Student: How does a nanobody hold on to a helical surface where leucines and valines lie among small serines and charged lysines?

Tutor: It has to cover the nonpolar side chains while finding partners for the polar groups it takes away from water. That is the problem posed by this target, an anti-sigma factor antagonist from Leptolyngbyaceae. All the structures and outcomes we discuss are computed predictions, plausible but unconfirmed by measurement.

Student: The target sequence is: MTTMQTFYPKRILSSSTTGDLLDGITRSLEAGIANILVDFQHVMFMDSTGLSALVVALKRVRAVNGRLALCHLNGQAYMVLEHSGLDKVFEIYEAPEGFDRALANSPGEPLAK

The starting nanobody is: QVQLQESGGGVVGPGGSLRLACAFSGRTSDILFIAWFRQTPGEERDFVAAIIPGIDITSYGDFVEGRFTITRDNAKNTVNLQMNFLKPEDTADYYCAAQNLGSGNFGYDYWGQGTQVTVSS

Computed backbone of the complex, before any changes:
């Protein structure tokens, strides 16, 4: 079984909420858990600041050879990703089970330390 | 402030190649991601390719079909778009764009002025 940490951003993913998301992801990476899922089930709105935070998260996760995925994107959040061209940069699944299956087939490496 | 300058556009026959370059200057240390877009008159901009500096993850629009490659040259502060097997439908103004933290068009704060690519039969 591959270890995964899931984060649940609140209704609005923007400048006021991205700090908590990024801090949580960083603590997970420091604890050696580098397969990260961001579940958008509660997210109603995301702006470009939220998008930038997802890119920062991706860079941090990949720096330790981890994987970052997104799931449960609503139409508004997906449109932000699509208009920026970054929808193809992220692993996106309909539900968490998609990432679980992907990790089972191609698990990420543990943190190198 | 970041300034972007595109170069490398021109006229080429079908099946030909061009290499576009996007040079960055100014406060470039916080750039999070860089992309190429294209636009024909009267249409919205289409995403072409993106790269995330540092980890060099790339993505491409579906119409690229493996014909274009985006690369980064940190020493020259440039991002390049190698375009191969060009088709008449690739004719457009090509723009580079960059994002650091903030808001902007299609999630990009900074845009170049464009370089024209014309593929004529």
């Amino acid at each position: 079984m591959t270890t995964m940490q899931t984060f649940y951003p609140k209704r609005i993913l923007s400048s006021s909420t991205t700090g908590d998301l990024l801090d949580g992801i960083t603590r997970s990476l420091e604890a050696g858990i580098a397969n990260i899922l961001v579940d958008f089930q509660h997210v109603m709105f995301m702006d470009s600041t939220g998008l930038s935070a997802l890119v920062v998260a991706l860079k941090r996760v990949r720096a330790v050879n981890g994987r970052l995925a997104l799931c449960h994107l609503n139409g508004q959040a997906y449109m932000v990703l699509e208009h920026s061209g970054l929808d193809k940069v992220f692993e996106i699944y309909e539900a968490p089970e998609g990432f679980d299956r992907a990790l089972a087939n191609s698990p990420g490496e543990p943190l190198a330390k | 402030q970041v300034q972007l300058q595109e170069s490398g556009g021109g006229v080429v026959g079908p099946g030909g190649s061009l290499r576009l370059a996007c040079a960055f200057s100014g406060r470039t240390s916080d750039i999070l991601f860089i992309a190429w877009f294209r636009q024909t008159p009267g249409e919205e901009r289409d995403f072409v390719a993106a790269i995330i500096p540092g980890i060099d993850i790339t993505s491409y629009g579906d119409f690229v079909e493996g014909r274009f490659t985006i690369t980064r040259d940190n020493a020259k502060n440039t991002v390049n778009l190698q375009m191969n097997f060009l088709k008449p439908e690739d004719t457009a103004d090509y723009y580079c764009a960059a994002q650091n933290l903030g808001s902007g068009n299609f999630g990009y704060d900074y845009w170049g002025q464009g370089t024209q690519v014309t593929v004529s039969s």

Numbering each chain sequentially, without an antibody scheme, where do the two meet?

Tutor: In CDR1, binder L32 rests against target S52 and V56, and binder F33 against target L51, V55 and L86. In CDR2, I52, I55 and I57 together cover target V55, L58, K59, R62 and V89. Framework D62 forms a salt bridge with target K88, while CDR3 makes hydrogen bonds to target S48, S52 and S84. This design is our first parent, meaning the best so far, from which each variant is made.

Student: What happens with F106L in CDR3? The phenylalanine lies against target H83.

Tutor: The modelled interface improves, and this variant becomes the parent. Leucine keeps the contact with H83, while a backbone hydrogen bond to target S48 moves from binder S103 to G104. An aromatic ring seems unnecessary here, and the smaller side chain may let the loop settle more comfortably.

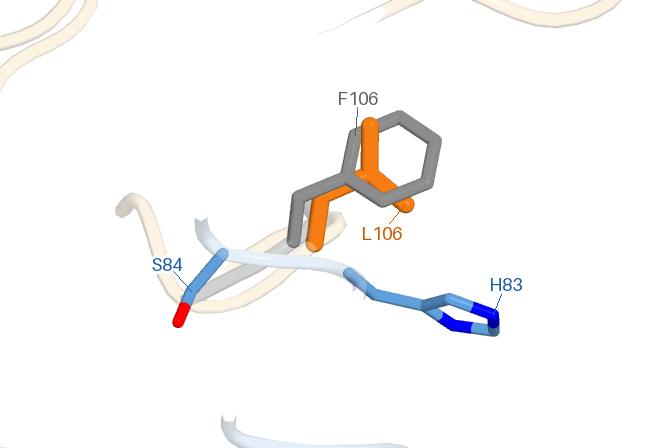
F106L is shown near target H83 and S84, with the old side chain gray, the new one orange and target residues blue. In every panel, a dashed line is a polar contact in that particular model; the discussion ignores those that don't recur across predictions.

Student: Binder G102, in the same loop, hydrogen-bonds to target S48 through its backbone. How does G102N fare?

Tutor: Computed binding goes down sharply, so glycine stays. The asparagine finds no lasting partner. The backbones of binder S103 and N105 now bond to S48, and binder L106 reaches target D47, but binder L32, F37 and I52 lose contact with target V56, S84 and V89, respectively. A side chain here may rearrange the loop at the expense of packing elsewhere.

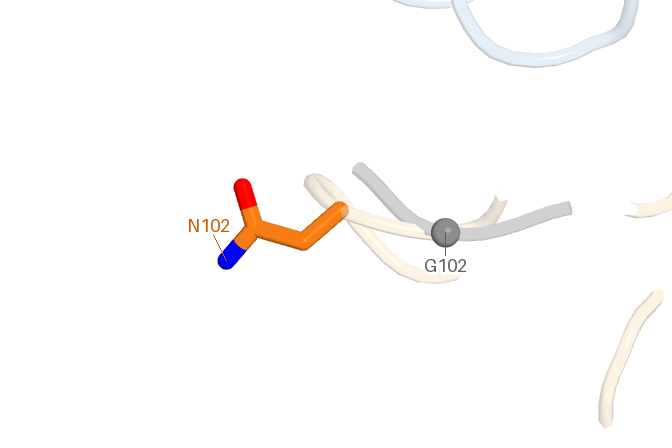
G102N is shown with no target residue near enough to draw.

Student: What about I31E in CDR1, where the isoleucine only grazes target K59?

Tutor: It is predicted to be strongly deleterious, and the parent is kept. The variant has no reliable placement on the target, so there are no new contacts to interpret. Glutamate near lysine sounds attractive, but the isoleucine may support the shape of CDR1 in a way that a charged residue cannot.

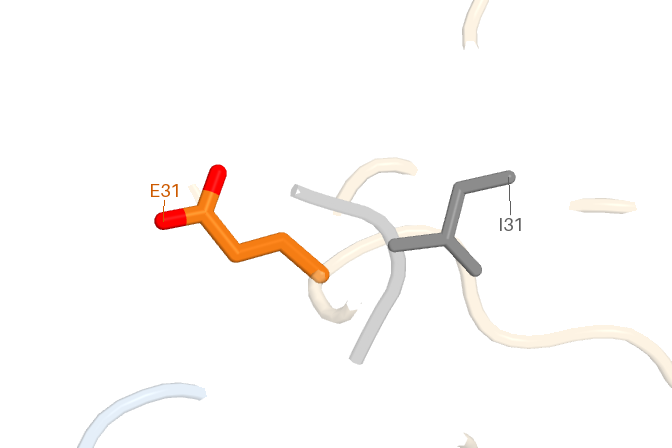
I31E appears alone, as no target residue lies within drawing range.

Student: In CDR3, Y108 leans on target S84 and hydrogen-bonds to its backbone. What does Y108V do?

Tutor: The modelled interaction gets much weaker, and tyrosine is retained. Again the arrangement of the complex is uncertain. Valine is short and has no hydroxyl, so it probably cannot provide either the reach or the hydrogen bonding of tyrosine.

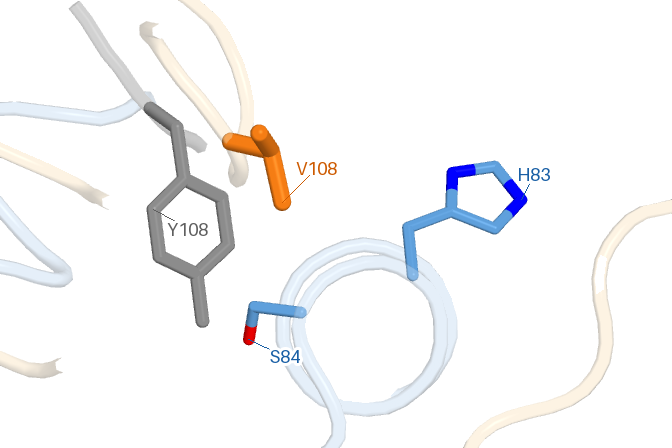
Y108V is shown beside target H83 and S84.

Student: N105, also in CDR3, has no consistent contact with the target. What comes of N105G?

Tutor: Computed binding goes up, and the parent now carries F106L and N105G. The backbone of G105 hydrogen-bonds to target S48, including a bond from backbone to backbone. Binder S103 regains its bond to S48, and binder L106 settles against target F45 and D47. In exchange, binder G102 lets go of S48, and binder Q99 loses its bond to target S52. Glycine allows backbone angles that other residues find costly, which may let the loop wrap more closely around S48.

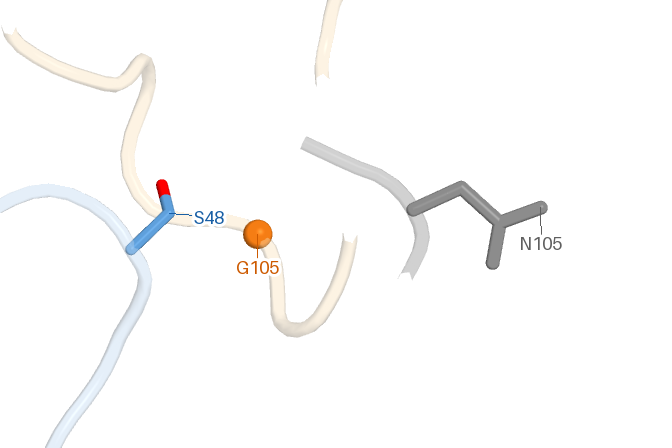
N105G is shown at target S48, with the old binder laid onto the new pose.

Student: Its neighbour G104 also has a backbone hydrogen bond to target S48. What is the prediction for G104P?

Tutor: The modelled interface deteriorates badly, and the substitution is dropped. Proline merely brushes target S48 and T49, and binder L106 comes away from target F45. Proline has no amide hydrogen to donate and restricts the backbone, either of which could explain the missing bond.

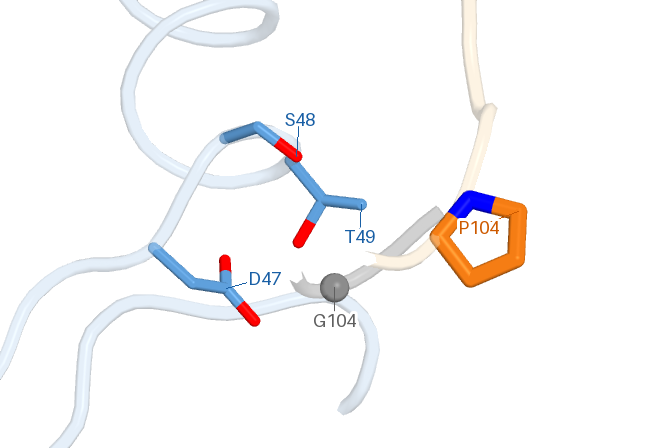
G104P is shown with target D47, S48 and T49.

Student: And L101P? That CDR3 leucine makes only light contact with target S48, T49 and S52.

Tutor: Computed binding goes down a long way, leaving the parent in place. Proline still skims T49 and S52, and binder Q99 recovers its bond to S52, but binder G104 loses its bond to S48. A constraint at one position may therefore disturb the loop several residues away.

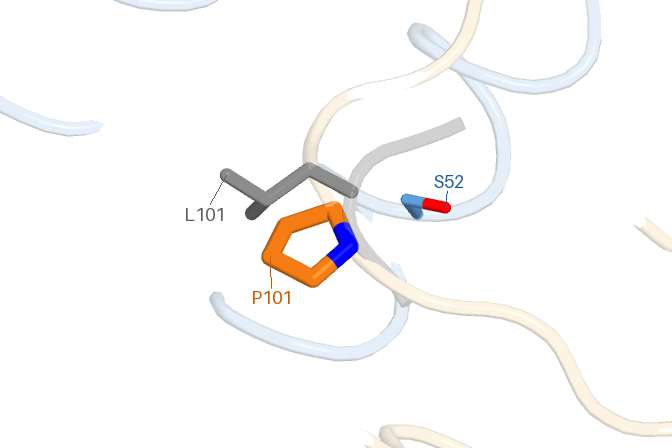
L101P is shown next to target S52.

Student: In the parent, Q99 of CDR3 just reaches target S48 and S52. How does Q99L turn out?

Tutor: This substitution is predicted to be highly deleterious, so glutamine remains. The leucine does contact target L51, and binder S59 gains contact with target K88. However, binder F33 loses target L51 and V55, and binder I55 loses target L58. The leucine may be competing with F33 for the same nonpolar patch, spoiling more packing than it adds.

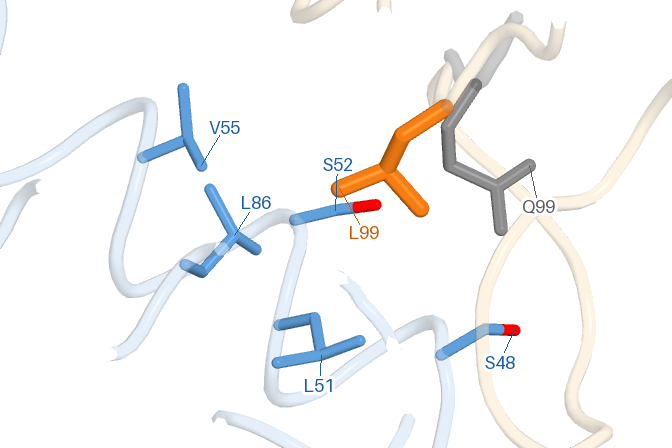
Q99L is shown among target S48, L51, S52, V55 and L86.

Student: Binder S103 bonds to target S48 through its backbone. What follows from S103T?

Tutor: The modelled interaction gets weaker, and serine is kept. Threonine holds no stable contact with the target. Although it preserves the hydroxyl, its extra methyl group creates a branch close to the backbone, which may disfavor the shape this turn needs.

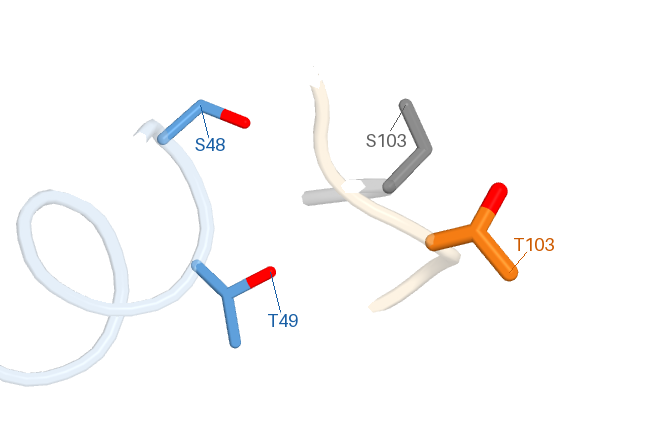
S103T is shown alongside target S48 and T49.

Student: Back at binder Y108, with its packing and hydrogen bond at target S84, what about Y108H?

Tutor: The modelled interface deteriorates greatly, so the parent stands. No dependable binding geometry emerges. Histidine is aromatic and can form hydrogen bonds, but it is shorter and more polar than tyrosine. Taken with Y108V, this suggests that the position needs the full length of the ring and its hydroxyl.

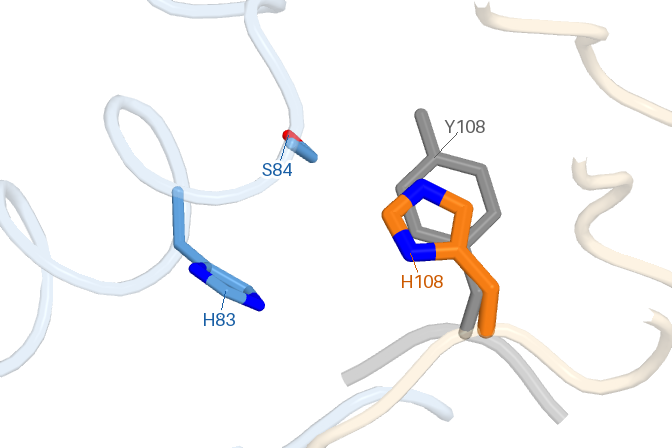
Y108H is shown with target H83 and S84.

Student: In CDR2, the backbone of P53 hydrogen-bonds to target K59. What is the effect of P53L?

Tutor: It is predicted to be beneficial, and it joins F106L and N105G in the parent. Leucine keeps the same backbone bond, so the contacts do not explain the gain. Release from the proline ring might let CDR2 relax, but that is conjecture.

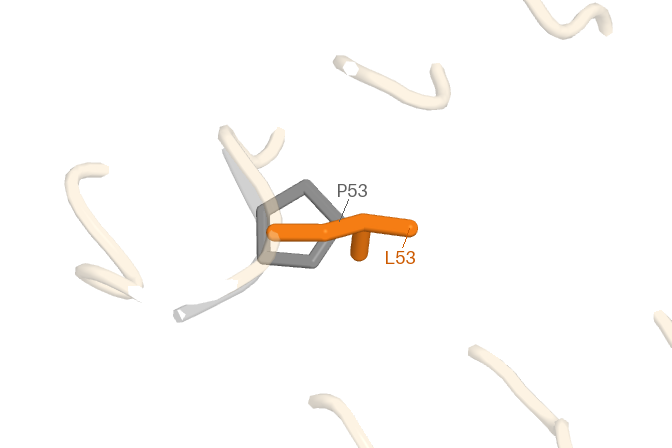
P53L is shown without target residues, none being close enough to draw.

Student: What does L101P do in this parent, where the leucine lightly touches target S48, T49, S52 and V56?

Tutor: Computed binding goes down, and leucine stays. Proline retains only a glancing contact with S52, to which binder Q99 again forms a hydrogen bond. The penalty is smaller than before, but both results suggest that this stretch benefits from a freer backbone or from leucine's light contacts.

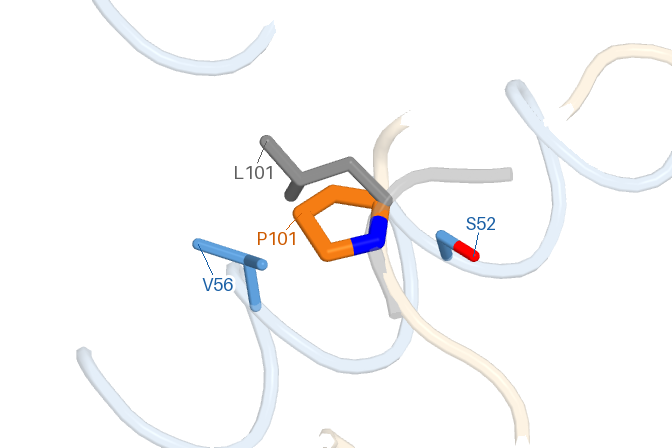
L101P is shown near target S52 and V56.

Student: Binder L53 now supplies the backbone bond to target K59. How about L53R?

Tutor: The modelled interaction gets far weaker, and leucine is carried forward. The variant cannot be positioned with confidence, so any explanation is tentative. Arginine would bring positive charge toward target K59 and R62, a possible repulsion that neither proline nor leucine faces.

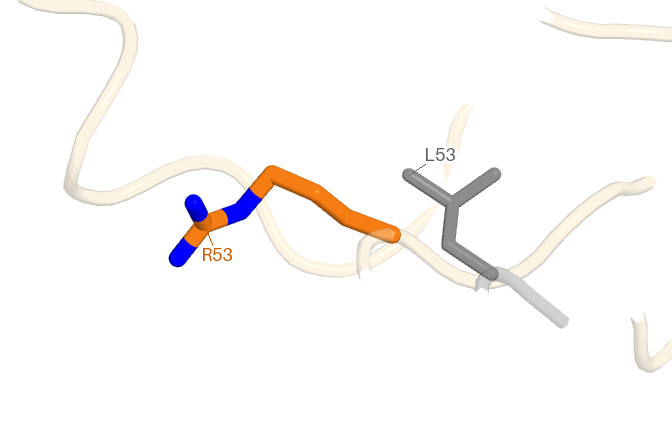
L53R is shown with no target residue in drawing range.

Student: F33 in CDR1 covers target L51, V55 and L86. What happens with F33V?

Tutor: The modelled interface deteriorates, and phenylalanine is retained. Valine keeps V55 and L86 but misses L51. Binder L32 and I57 pick up target V55 and R62, respectively, yet binder F47 loses target S84. Target S48 also loses its bond with binder G104 and its backbone-to-backbone bond with binder G105. The large ring probably both spans the patch and helps seat the neighbouring CDR3.

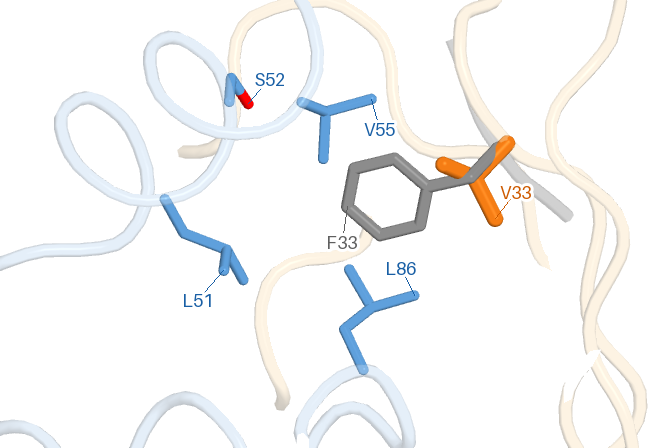
F33V is shown among target L51, S52, V55 and L86.

Student: With P53L present, binder G104 still bonds to target S48. How does G104P fare here?

Tutor: Computed binding goes down steeply, so glycine stays. Proline only grazes target T49, and binder L106 again loses target F45. Binder Q99 regains its bond to target S52, which, as with L101P, apparently cannot make up for the disturbance.

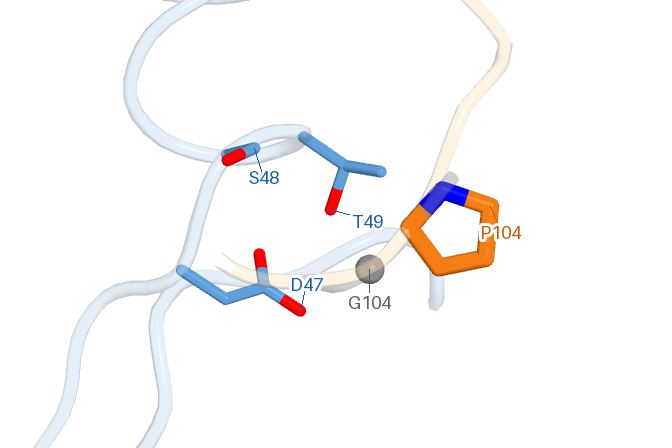
G104P is shown beside target D47, S48 and T49.

Student: T58 in CDR2 has a faint contact with target V89. What does T58A change?

Tutor: It is predicted to be about neutral, and the parent keeps threonine. Alanine makes no persistent contact, which suggests that the threonine side chain contributes little to the interface.

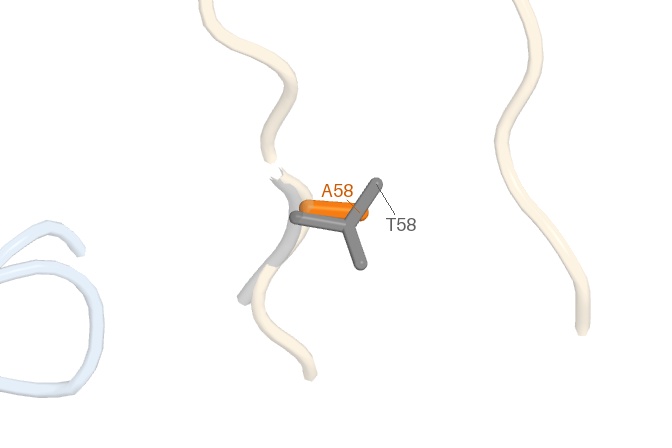
T58A appears with no target residue close enough to include.

Student: What about G104R, replacing that CDR3 glycine whose backbone bonds to target S48?

Tutor: The modelled interaction gets much weaker, and the variant is set aside. Arginine only brushes target S15, S48 and T49. Binder S103 loses its bond to S48, while the backbones of binder L106 and G107 gain bonds to it, suggesting a shifted loop. Since arginine and proline both do poorly, the turn probably depends on glycine's small size or flexibility, beyond simply having an amide hydrogen.

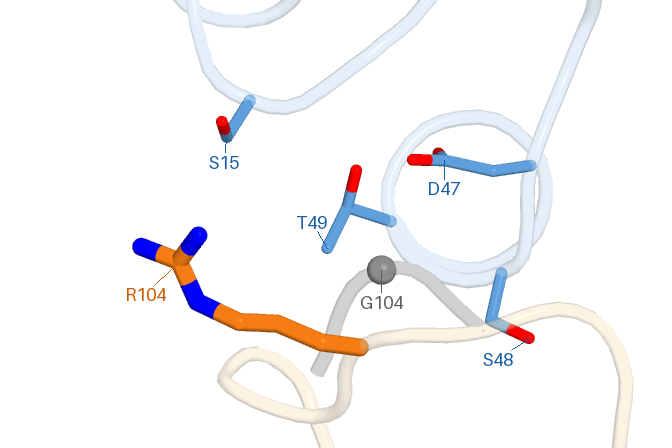
G104R is shown with target S15, D47, S48 and T49.

Student: Which design comes out best overall?

Tutor: The one carrying F106L, N105G and P53L, whose modelled interaction is much stronger than the starting design's and whose interface is confidently predicted. Its sequence is: QVQLQESGGGVVGPGGSLRLACAFSGRTSDILFIAWFRQTPGEERDFVAAIILGIDITSYGDFVEGRFTITRDNAKNTVNLQMNFLKPEDTADYYCAAQNLGSGGLGYDYWGQGTQVTVSS

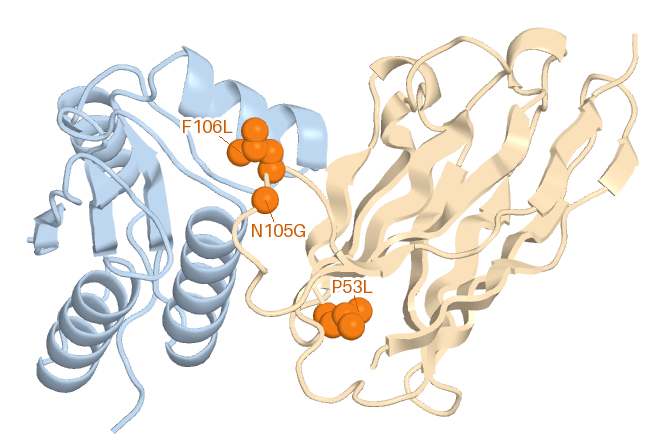
The whole final complex is shown with the target pale blue, the binder pale orange and the side chains that differ from the start as orange spheres.

Student: So what does this target want from a binder?

Tutor: The predictions favor nonpolar cover for its helical face: a large ring at binder position 33 over target L51, V55 and L86, flanked by binder L32, I52, I55 and I57. Around target S48 they favor a compact, flexible turn, binder S103, G104 and G105, that bonds through its backbone, followed by L106 against target F45 and D47. They also favor tyrosine at binder position 108 for target S84, and leucine at binder position 53, whose backbone meets target K59. Binder S59 bonds to target G85, and binder Y60 and D62 to target K88, though no variant tests those positions.

They disfavor proline at binder positions 101 and 104, added bulk at 102 through 104, smaller side chains at 33 and 108, glutamate at 31, arginine at 53, and a leucine at 99 that may crowd F33.